The target is a DUF1579 domain-containing protein from Bacteria, and the binder is an 86-residue minibinder.

Target sequence: MTGDVMGKPVVYDMLAGPTLAGAFTEIHMIDAKQPPEYEARVFIGYDDESDSIIAHWMDSFGARYSIPHGTGTLTADTIRFVVPYADGPFRDTLIYDEKGGAWQFVIEASQGDGSWKHFARYSVQPTDGRR
Starting binder sequence, the first current lead: GRRRRGIAMLRYALLSLRLAFAVNNPGADPSAPLSEEQRRETVQVLRYASEGLEDEEVERIIEEAEAGTLSFNEAMDLFLAWIRSQ

Computed backbone of the complex, before any changes:
Amino acid sequence: MTGDVMGKPVVYDMLAGPTLAGAFTEIHMIDAKQPPEYEARVFIGYDDESDSIIAHWMDSFGARYSIPHGTGTLTADTIRFVVPYADGPFRDTLIYDEKGGAWQFVIEASQGDGSWKHFARYSVQPTDGRR
Amino acid sequence: GRRRRGIAMLRYALLSLRLAFAVNNPGADPSAPLSEEQRRETVQVLRYASEGLEDEEVERIIEEAEAGTLSFNEAMDLFLAWIRSQ
């Protein structure tokens, strides 16, 4: 998985799969550098009673940033949630591109006026077996 | 209602499975038959998501996926077709 954080290039090793008896999807990201400068485990689920995406983001910035949890919405090709951090909400969007079988992860910081500013973008591409 | 919520849970499950497939299997052919491990994971997600739905046709599709005769794309297409028919 490759992309940027505030315009600075990053490469992460990434896995995704079911966990907790299929109740959640876990995404595990770890910086490919040695030693790694970032690691995250994100747990995403759908709560049908509230019709909501619920996400828990734990990362190497520390336990303080593991709360509050994110809430959001599901569309046909998109999982989106907002984590309402005290010092400014972040919006996370996972976008499926059916034609390429690829995914984009887009992270944005709230600007306080209803607009969102770029924070990070990651691409999960098919292998470059076609180059 | 309850059925609409069950359909929404299934939609989430299908999208979650697409994410896991893309992330864990770079370069894999989604039209090839699923491996045994892929089948177990896929069925686990689908059984969790469909438990509240209690629909016989959905259960039959899950059983077909478990039996190993479907590719990833074939399984997704069957569930999406079922959703569209609702």

Structures and outcomes alike are computed, not measured: each effect comes from comparing a prediction model's interface scores for a variant and for the current lead.

The first variant carries two swaps, S16A and E41L. On binder helix 1, S16 hydrogen-bonds to target T25; on helix 2, E41 packs against target P18. The modelled interaction holds level, and the lead is unchanged. A16 makes little contact with T25, while L41 still rests on P18. The lost hydroxyl contact appears to cost little, though the paired swaps could mask opposite effects.

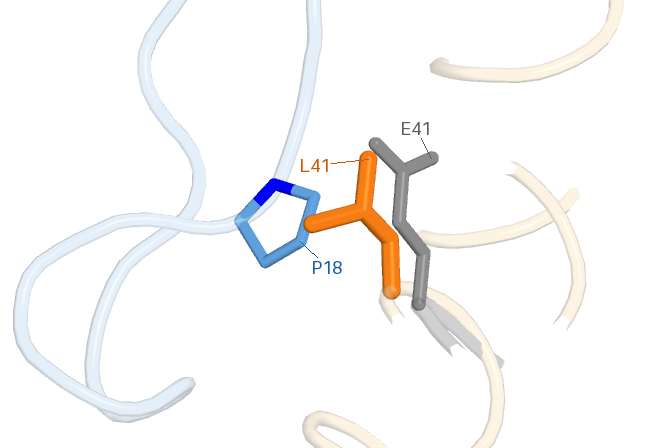
Close-up of E41L beside target P18, with the old side chain gray, the new one orange and the target residue blue. Throughout, dashed lines are the polar contacts of just the one model drawn; a bond that most other predictions lack is treated as absent in the text.

Next comes M9L, on helix 1, where M9 packs against target Y46 and D48. Predicted binding is neither stronger nor weaker, so M9 stays in the lead. L9 keeps Y46 but loses D48. One plausible reading is that a greasy side chain against the Y46 ring is enough here.

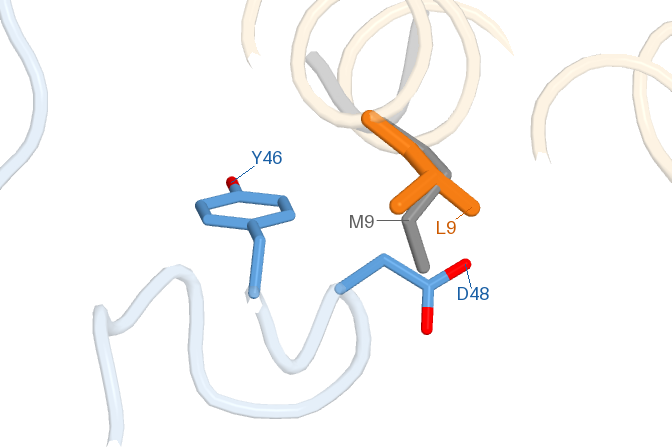
Close-up of M9L with target residues Y46 and D48.

L15F changes a helix 1 leucine that packs against target D77, T78, I79, Y96 and W103. The variant scores on a par with the lead, which does not change. F15 gives up Y96 but reaches L74 and L94 while keeping its other partners. Nearby, binder R18 loses its hydrogen bond to Y96, and Y12 exchanges some contacts. The pocket seems able to take either nonpolar side chain.

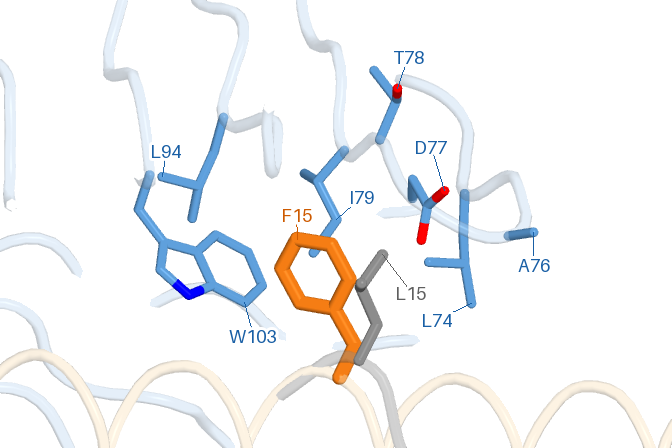
Close-up of L15F with target residues L74, A76, D77, T78, I79, L94 and W103.

N24F sits near the end of helix 1, where the N24 side chain hydrogen-bonds to the backbone of target A16. The swap is expected to hurt, and N24 is kept. F24 packs against L15 and A16 instead, while binder V23 loses V124 and Q44 loses G22. The likely cost is the polar contact, which a phenylalanine side chain cannot make.

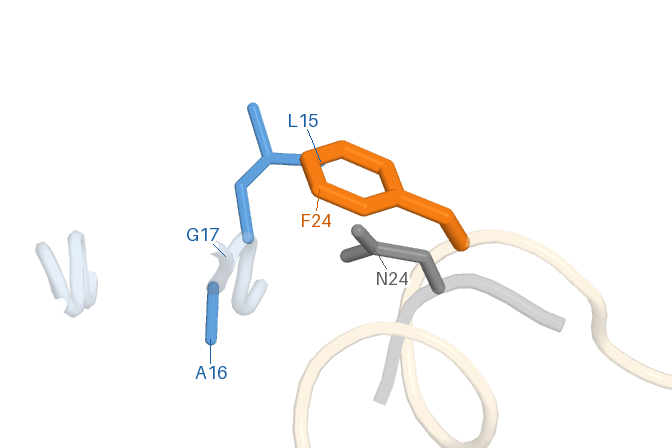
Close-up of N24F with target residues L15, A16 and G17.

The following variant pairs N24F with L19A. In the lead, helix 1 residue L19 packs against target I27, W103 and F105, and N24 makes its hydrogen bond to A16. Predicted binding is much weaker, and neither swap is carried forward. The model no longer places either new side chain reliably, so there are no contacts to compare. Since N24F alone causes a smaller drop, the loss of leucine's nonpolar bulk at 19 probably adds to the damage.

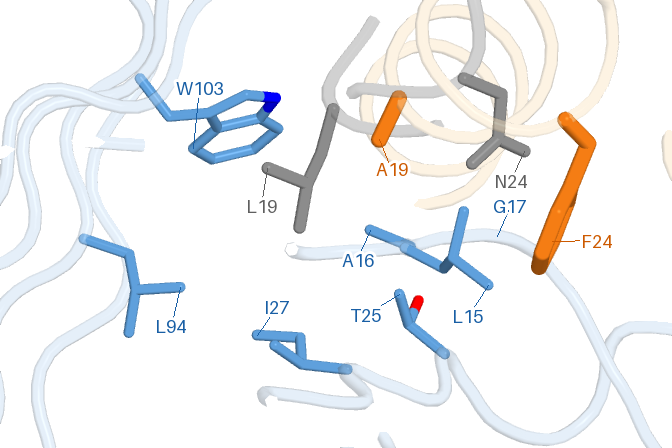
Close-up of L19A and N24F with target residues L15, A16, G17, T25, I27, L94 and W103.

E41Y returns to helix 2, where E41 packs against target P18. The score barely moves, leaving E41 in place. Y41 also packs against P18 and gains no other partner. Charge, aliphatic bulk and an aromatic ring all reach the same proline, which may explain why the choice matters little.

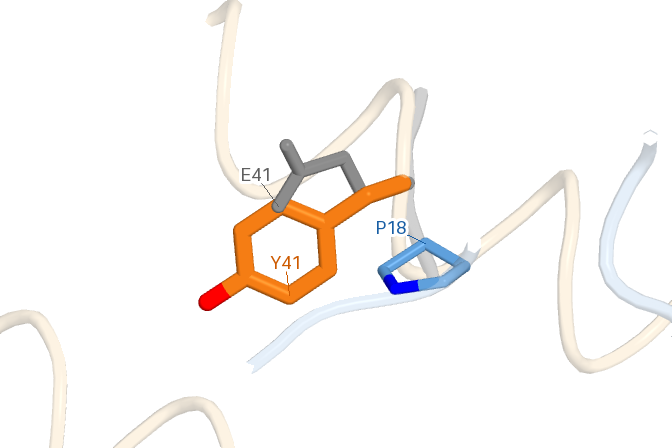
Close-up of E41Y with target residue P18.

R18M and L19A are made together on helix 1. R18 hydrogen-bonds to target Y96 and packs against it; L19 fills the space by I27, W103 and F105. This variant scores far below the lead, so both original residues remain. Again the model gives no dependable position for the new side chains. The loss of nonpolar bulk at 19 is a likely contributor, but the share owed to R18M cannot be separated.

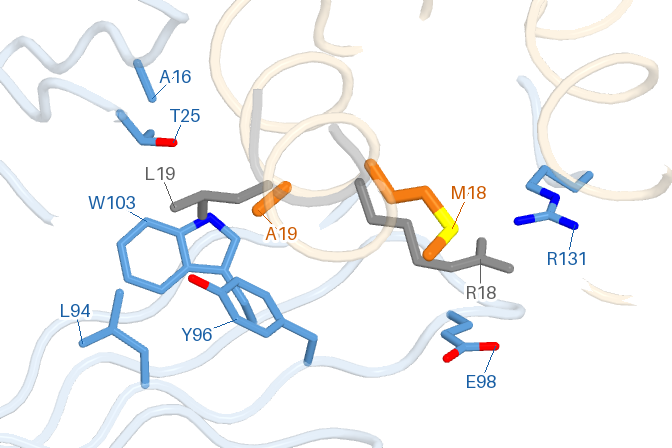
Close-up of L19A and R18M with target residues A16, T25, L94, Y96, E98, W103 and R131.

A8V and L19V also change helix 1. A8 packs against target Y46, and L19 against I27, W103 and F105. The modelled interaction is essentially the same strength, and the lead keeps A8 and L19. V8 still meets Y46, whereas V19 retains only W103. Elsewhere, binder R4 forms a salt bridge with D51 and R5 packs against it, but R18 loses Y96. These gains may offset the losses, and the pair leaves each swap's own effect unknown.

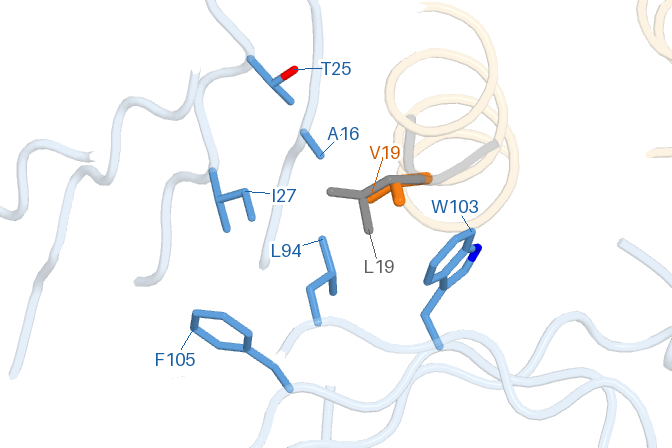
Close-up of L19V with target residues A16, T25, I27, L94, W103 and F105.

Q44R replaces a helix 2 glutamine that packs against target A21 and G22. Predicted binding is stronger, and R44 enters the lead. R44 itself touches only A21. Other changes lie farther away: R5 packs against D51, Y12 hydrogen-bonds to the backbone of T25, and L19 reaches A16, while R18 loses its hydrogen bond to Y96 and E41 loses P18. The contacts at position 44 do not explain the gain; the shifts elsewhere might.

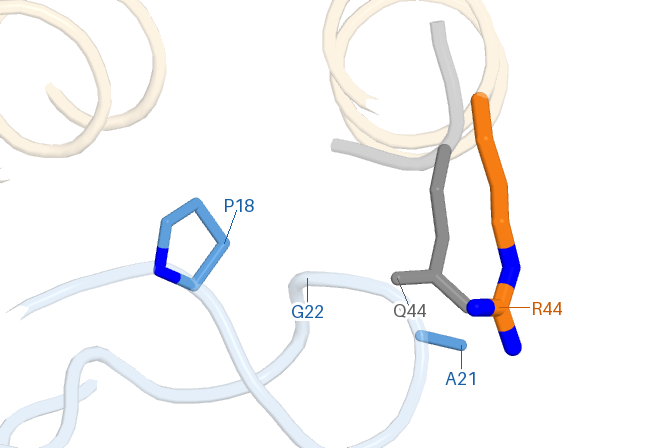
Close-up of Q44R with target residues P18, A21 and G22.

On this new lead, A20G and S31D are tried together. A20, on helix 1, lies at the edge of contact with target A16, G17 and P18; S31, in a loop, has no steady target contact. The pair is expected to help, and both swaps are carried forward. G20 stays only marginally close to A16 and G17, and D31 still has no steady partner. Binder L17 now packs against P18, while G27 loses a backbone-to-backbone hydrogen bond with P126. The smaller residue at 20 may give the chains more room, but neither swap can claim the gain alone.

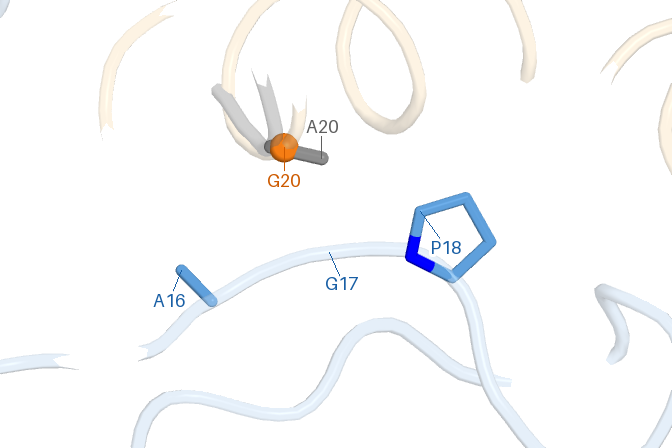
Close-up of A20G with target residues A16, G17 and P18.

P26N and Y48A come next. Loop residue P26 packs against target T127, and helix 2 residue Y48 covers A21, G22 and A23. The variant scores below the current lead, which keeps P26 and Y48. N26 is left with little hold on T127, and A48 with little on A21; binder Y12 also loses I53. Losing the large aromatic side chain at 48 is a likely part of the cost, though P26N may share it.

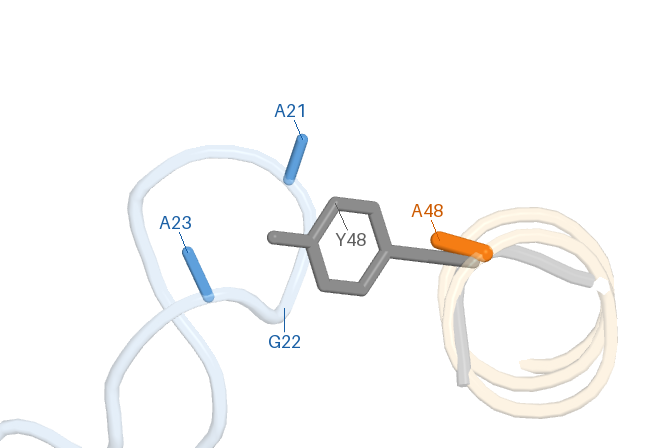
Close-up of Y48A with target residues A21, G22 and A23.

M9L is now repeated on the improved lead, where M9 again packs against target Y46 and D48. Its score matches the lead's, so M9 is retained. As before, L9 keeps Y46 and gives up D48. The contact with D48 seems dispensable in this background too.

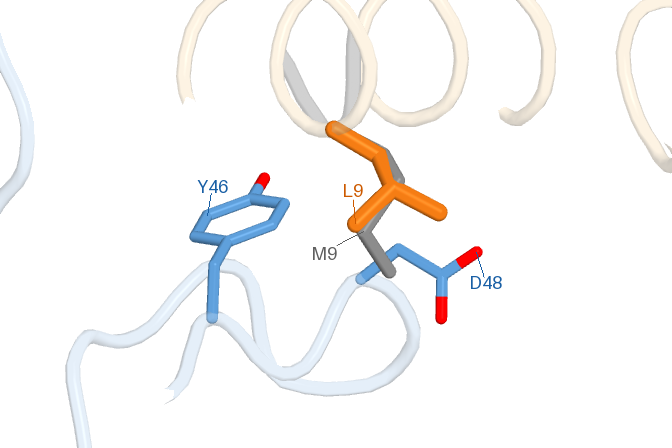
Close-up of M9L in the improved lead, with target residues Y46 and D48.

S16L and L19F alter helix 1 together. S16 hydrogen-bonds to target T25, and L19 now packs against A16, I27, W103 and F105. The modelled interaction gets weaker, and the lead stands. L16 packs against T25 and I79; F19 gains L94 but loses F105. R18 gains a salt bridge with D77, yet R4 loses its own with D51, and the hydrogen bonds from R5 to the D48 backbone and from Y12 to the T25 backbone disappear. Added bulk may disturb this stretch, but the pair does not show which swap is responsible.

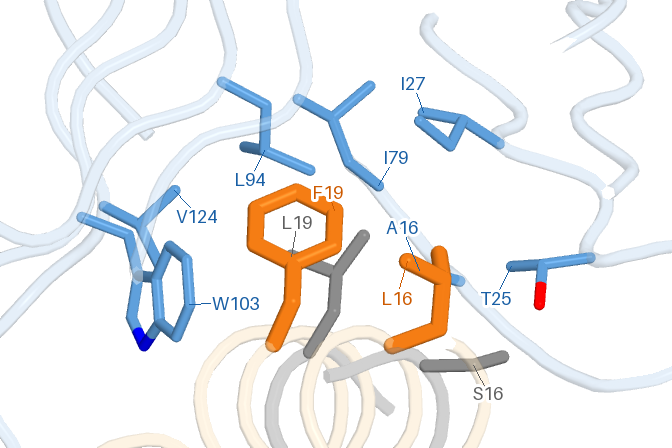
Close-up of L19F and S16L with target residues A16, T25, I27, I79, L94, W103 and V124.

R5D and L15D both introduce acid on helix 1. R5 hydrogen-bonds to the backbone of target D48 and packs against D48 and D51; L15 packs against D77, I79 and W103. Predicted binding falls sharply, and neither swap is kept. D5 still packs against D48, but D15 retains only W103. Negative charge near the target's own acids is a probable cause, along with the loss of nonpolar surface at 15.

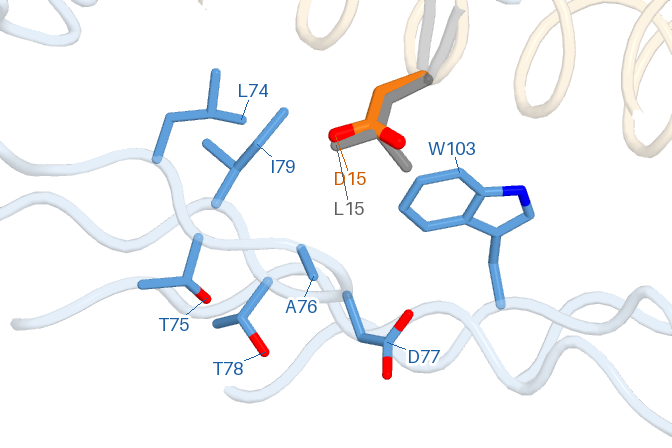
Close-up of L15D with target residues L74, T75, A76, D77, T78, I79 and W103.

R11W changes a helix 1 arginine that packs against target A76. The swap is expected to hurt, so R11 stays. W11 in fact gains contacts, packing against L74 and A76 and hydrogen-bonding to the backbone of A76. However, Y12 loses I53 and L74. The bulky ring may gain its place at its neighbor's expense.

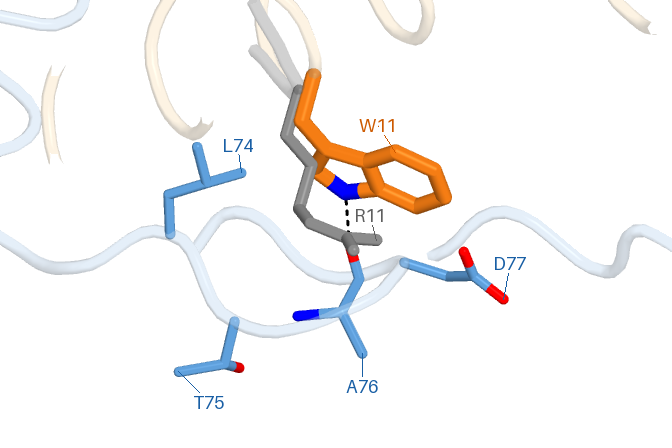
Close-up of R11W with target residues L74, T75, A76 and D77.

L78R lies on helix 4, where L78 has no steady contact with the target. The result is a tie, and L78 remains. R78 finds no steady partner either; the only new contact is binder P30 against target R130. A position this remote from the interface would be expected to matter little.

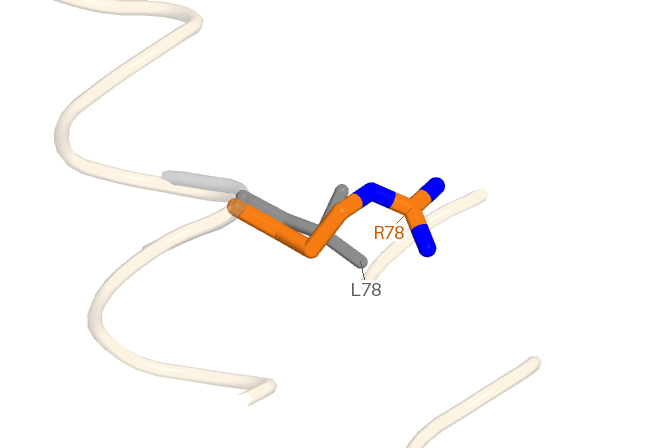
Close-up of L78R, with no target residue close enough to be drawn.

Y12F removes one hydroxyl from helix 1. Y12 hydrogen-bonds to target T25 and to the backbones of T25 and I44, and packs against G45, Y46, I53, L74 and I79. The modelled interaction shows no clear change, and Y12 is kept. F12 loses the hydrogen bonds but still packs against I44, G45, Y46, I53 and I79. Binder D31 also gains a salt bridge with R130. The retained aromatic packing may account for most of this residue's value.

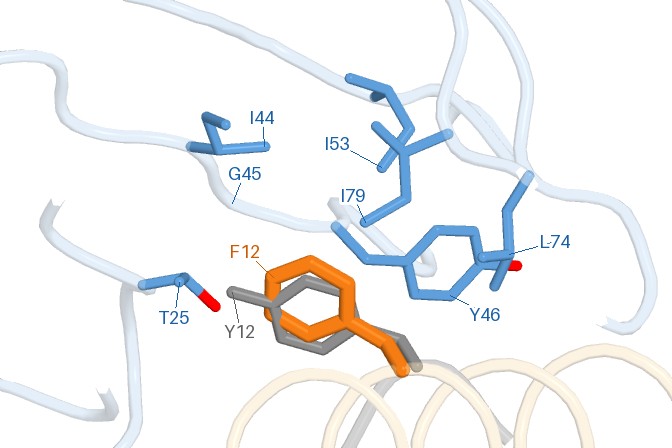
Close-up of Y12F with target residues T25, I44, G45, Y46, I53, L74 and I79.

M9F puts an aromatic ring where M9 packs against target Y46 and D48. The score stays level with the lead's, which again keeps M9. F9 holds on to Y46 but not D48, and the salt bridge between R4 and D51 is lost. Contact with Y46 seems to suffice, whether the side chain is aliphatic or aromatic.

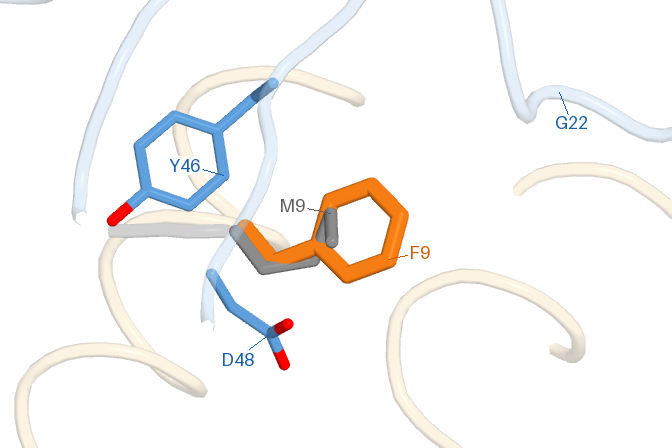
Close-up of M9F with target residues G22, Y46 and D48.

The overall best design is therefore the lead carrying Q44R, A20G and S31D, whose predicted binding is far stronger than the starting design's.

Final binder sequence: GRRRRGIAMLRYALLSLRLGFAVNNPGADPDAPLSEEQRRETVRVLRYASEGLEDEEVERIIEEAEAGTLSFNEAMDLFLAWIRSQ

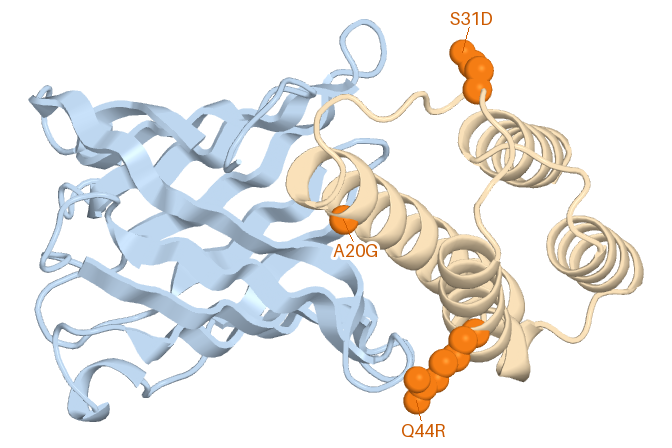
The whole final complex, target pale blue and binder pale orange, with side chains that differ from the start shown as orange spheres.

The predictions favor a helix 1 that presents a nonpolar face to this target. Position 19 wants a bulky aliphatic side chain: both variants with alanine there fall far behind, valine is tolerated alongside A8V, and phenylalanine has been seen only in a weaker pair. Position 15 accepts leucine or phenylalanine, while aspartate belongs to a pair that fares very badly. Position 12 wants an aromatic ring, with or without the hydroxyl, and position 9 accepts methionine, leucine or phenylalanine against Y46.

Polar groups matter in particular places. N24, with its hydrogen bond to the A16 backbone, is favored over phenylalanine. Basic residues at 4 and 5 suit the acidic patch of D48 and D51, although losing the R4 salt bridge is not always costly. Arginine is preferred to tryptophan at 11.

On helix 2, arginine at 44 is favored for reasons the contacts leave open, and a large aromatic at 48 is probably useful over A21, G22 and A23. Position 41 is permissive. Glycine at 20 and aspartate at 31 help as a pair, with their separate shares unknown.

What the predictions advise against is cutting L19 down to alanine, placing acids beside the target's aspartates, and adding bulk that costs neighboring residues their contacts.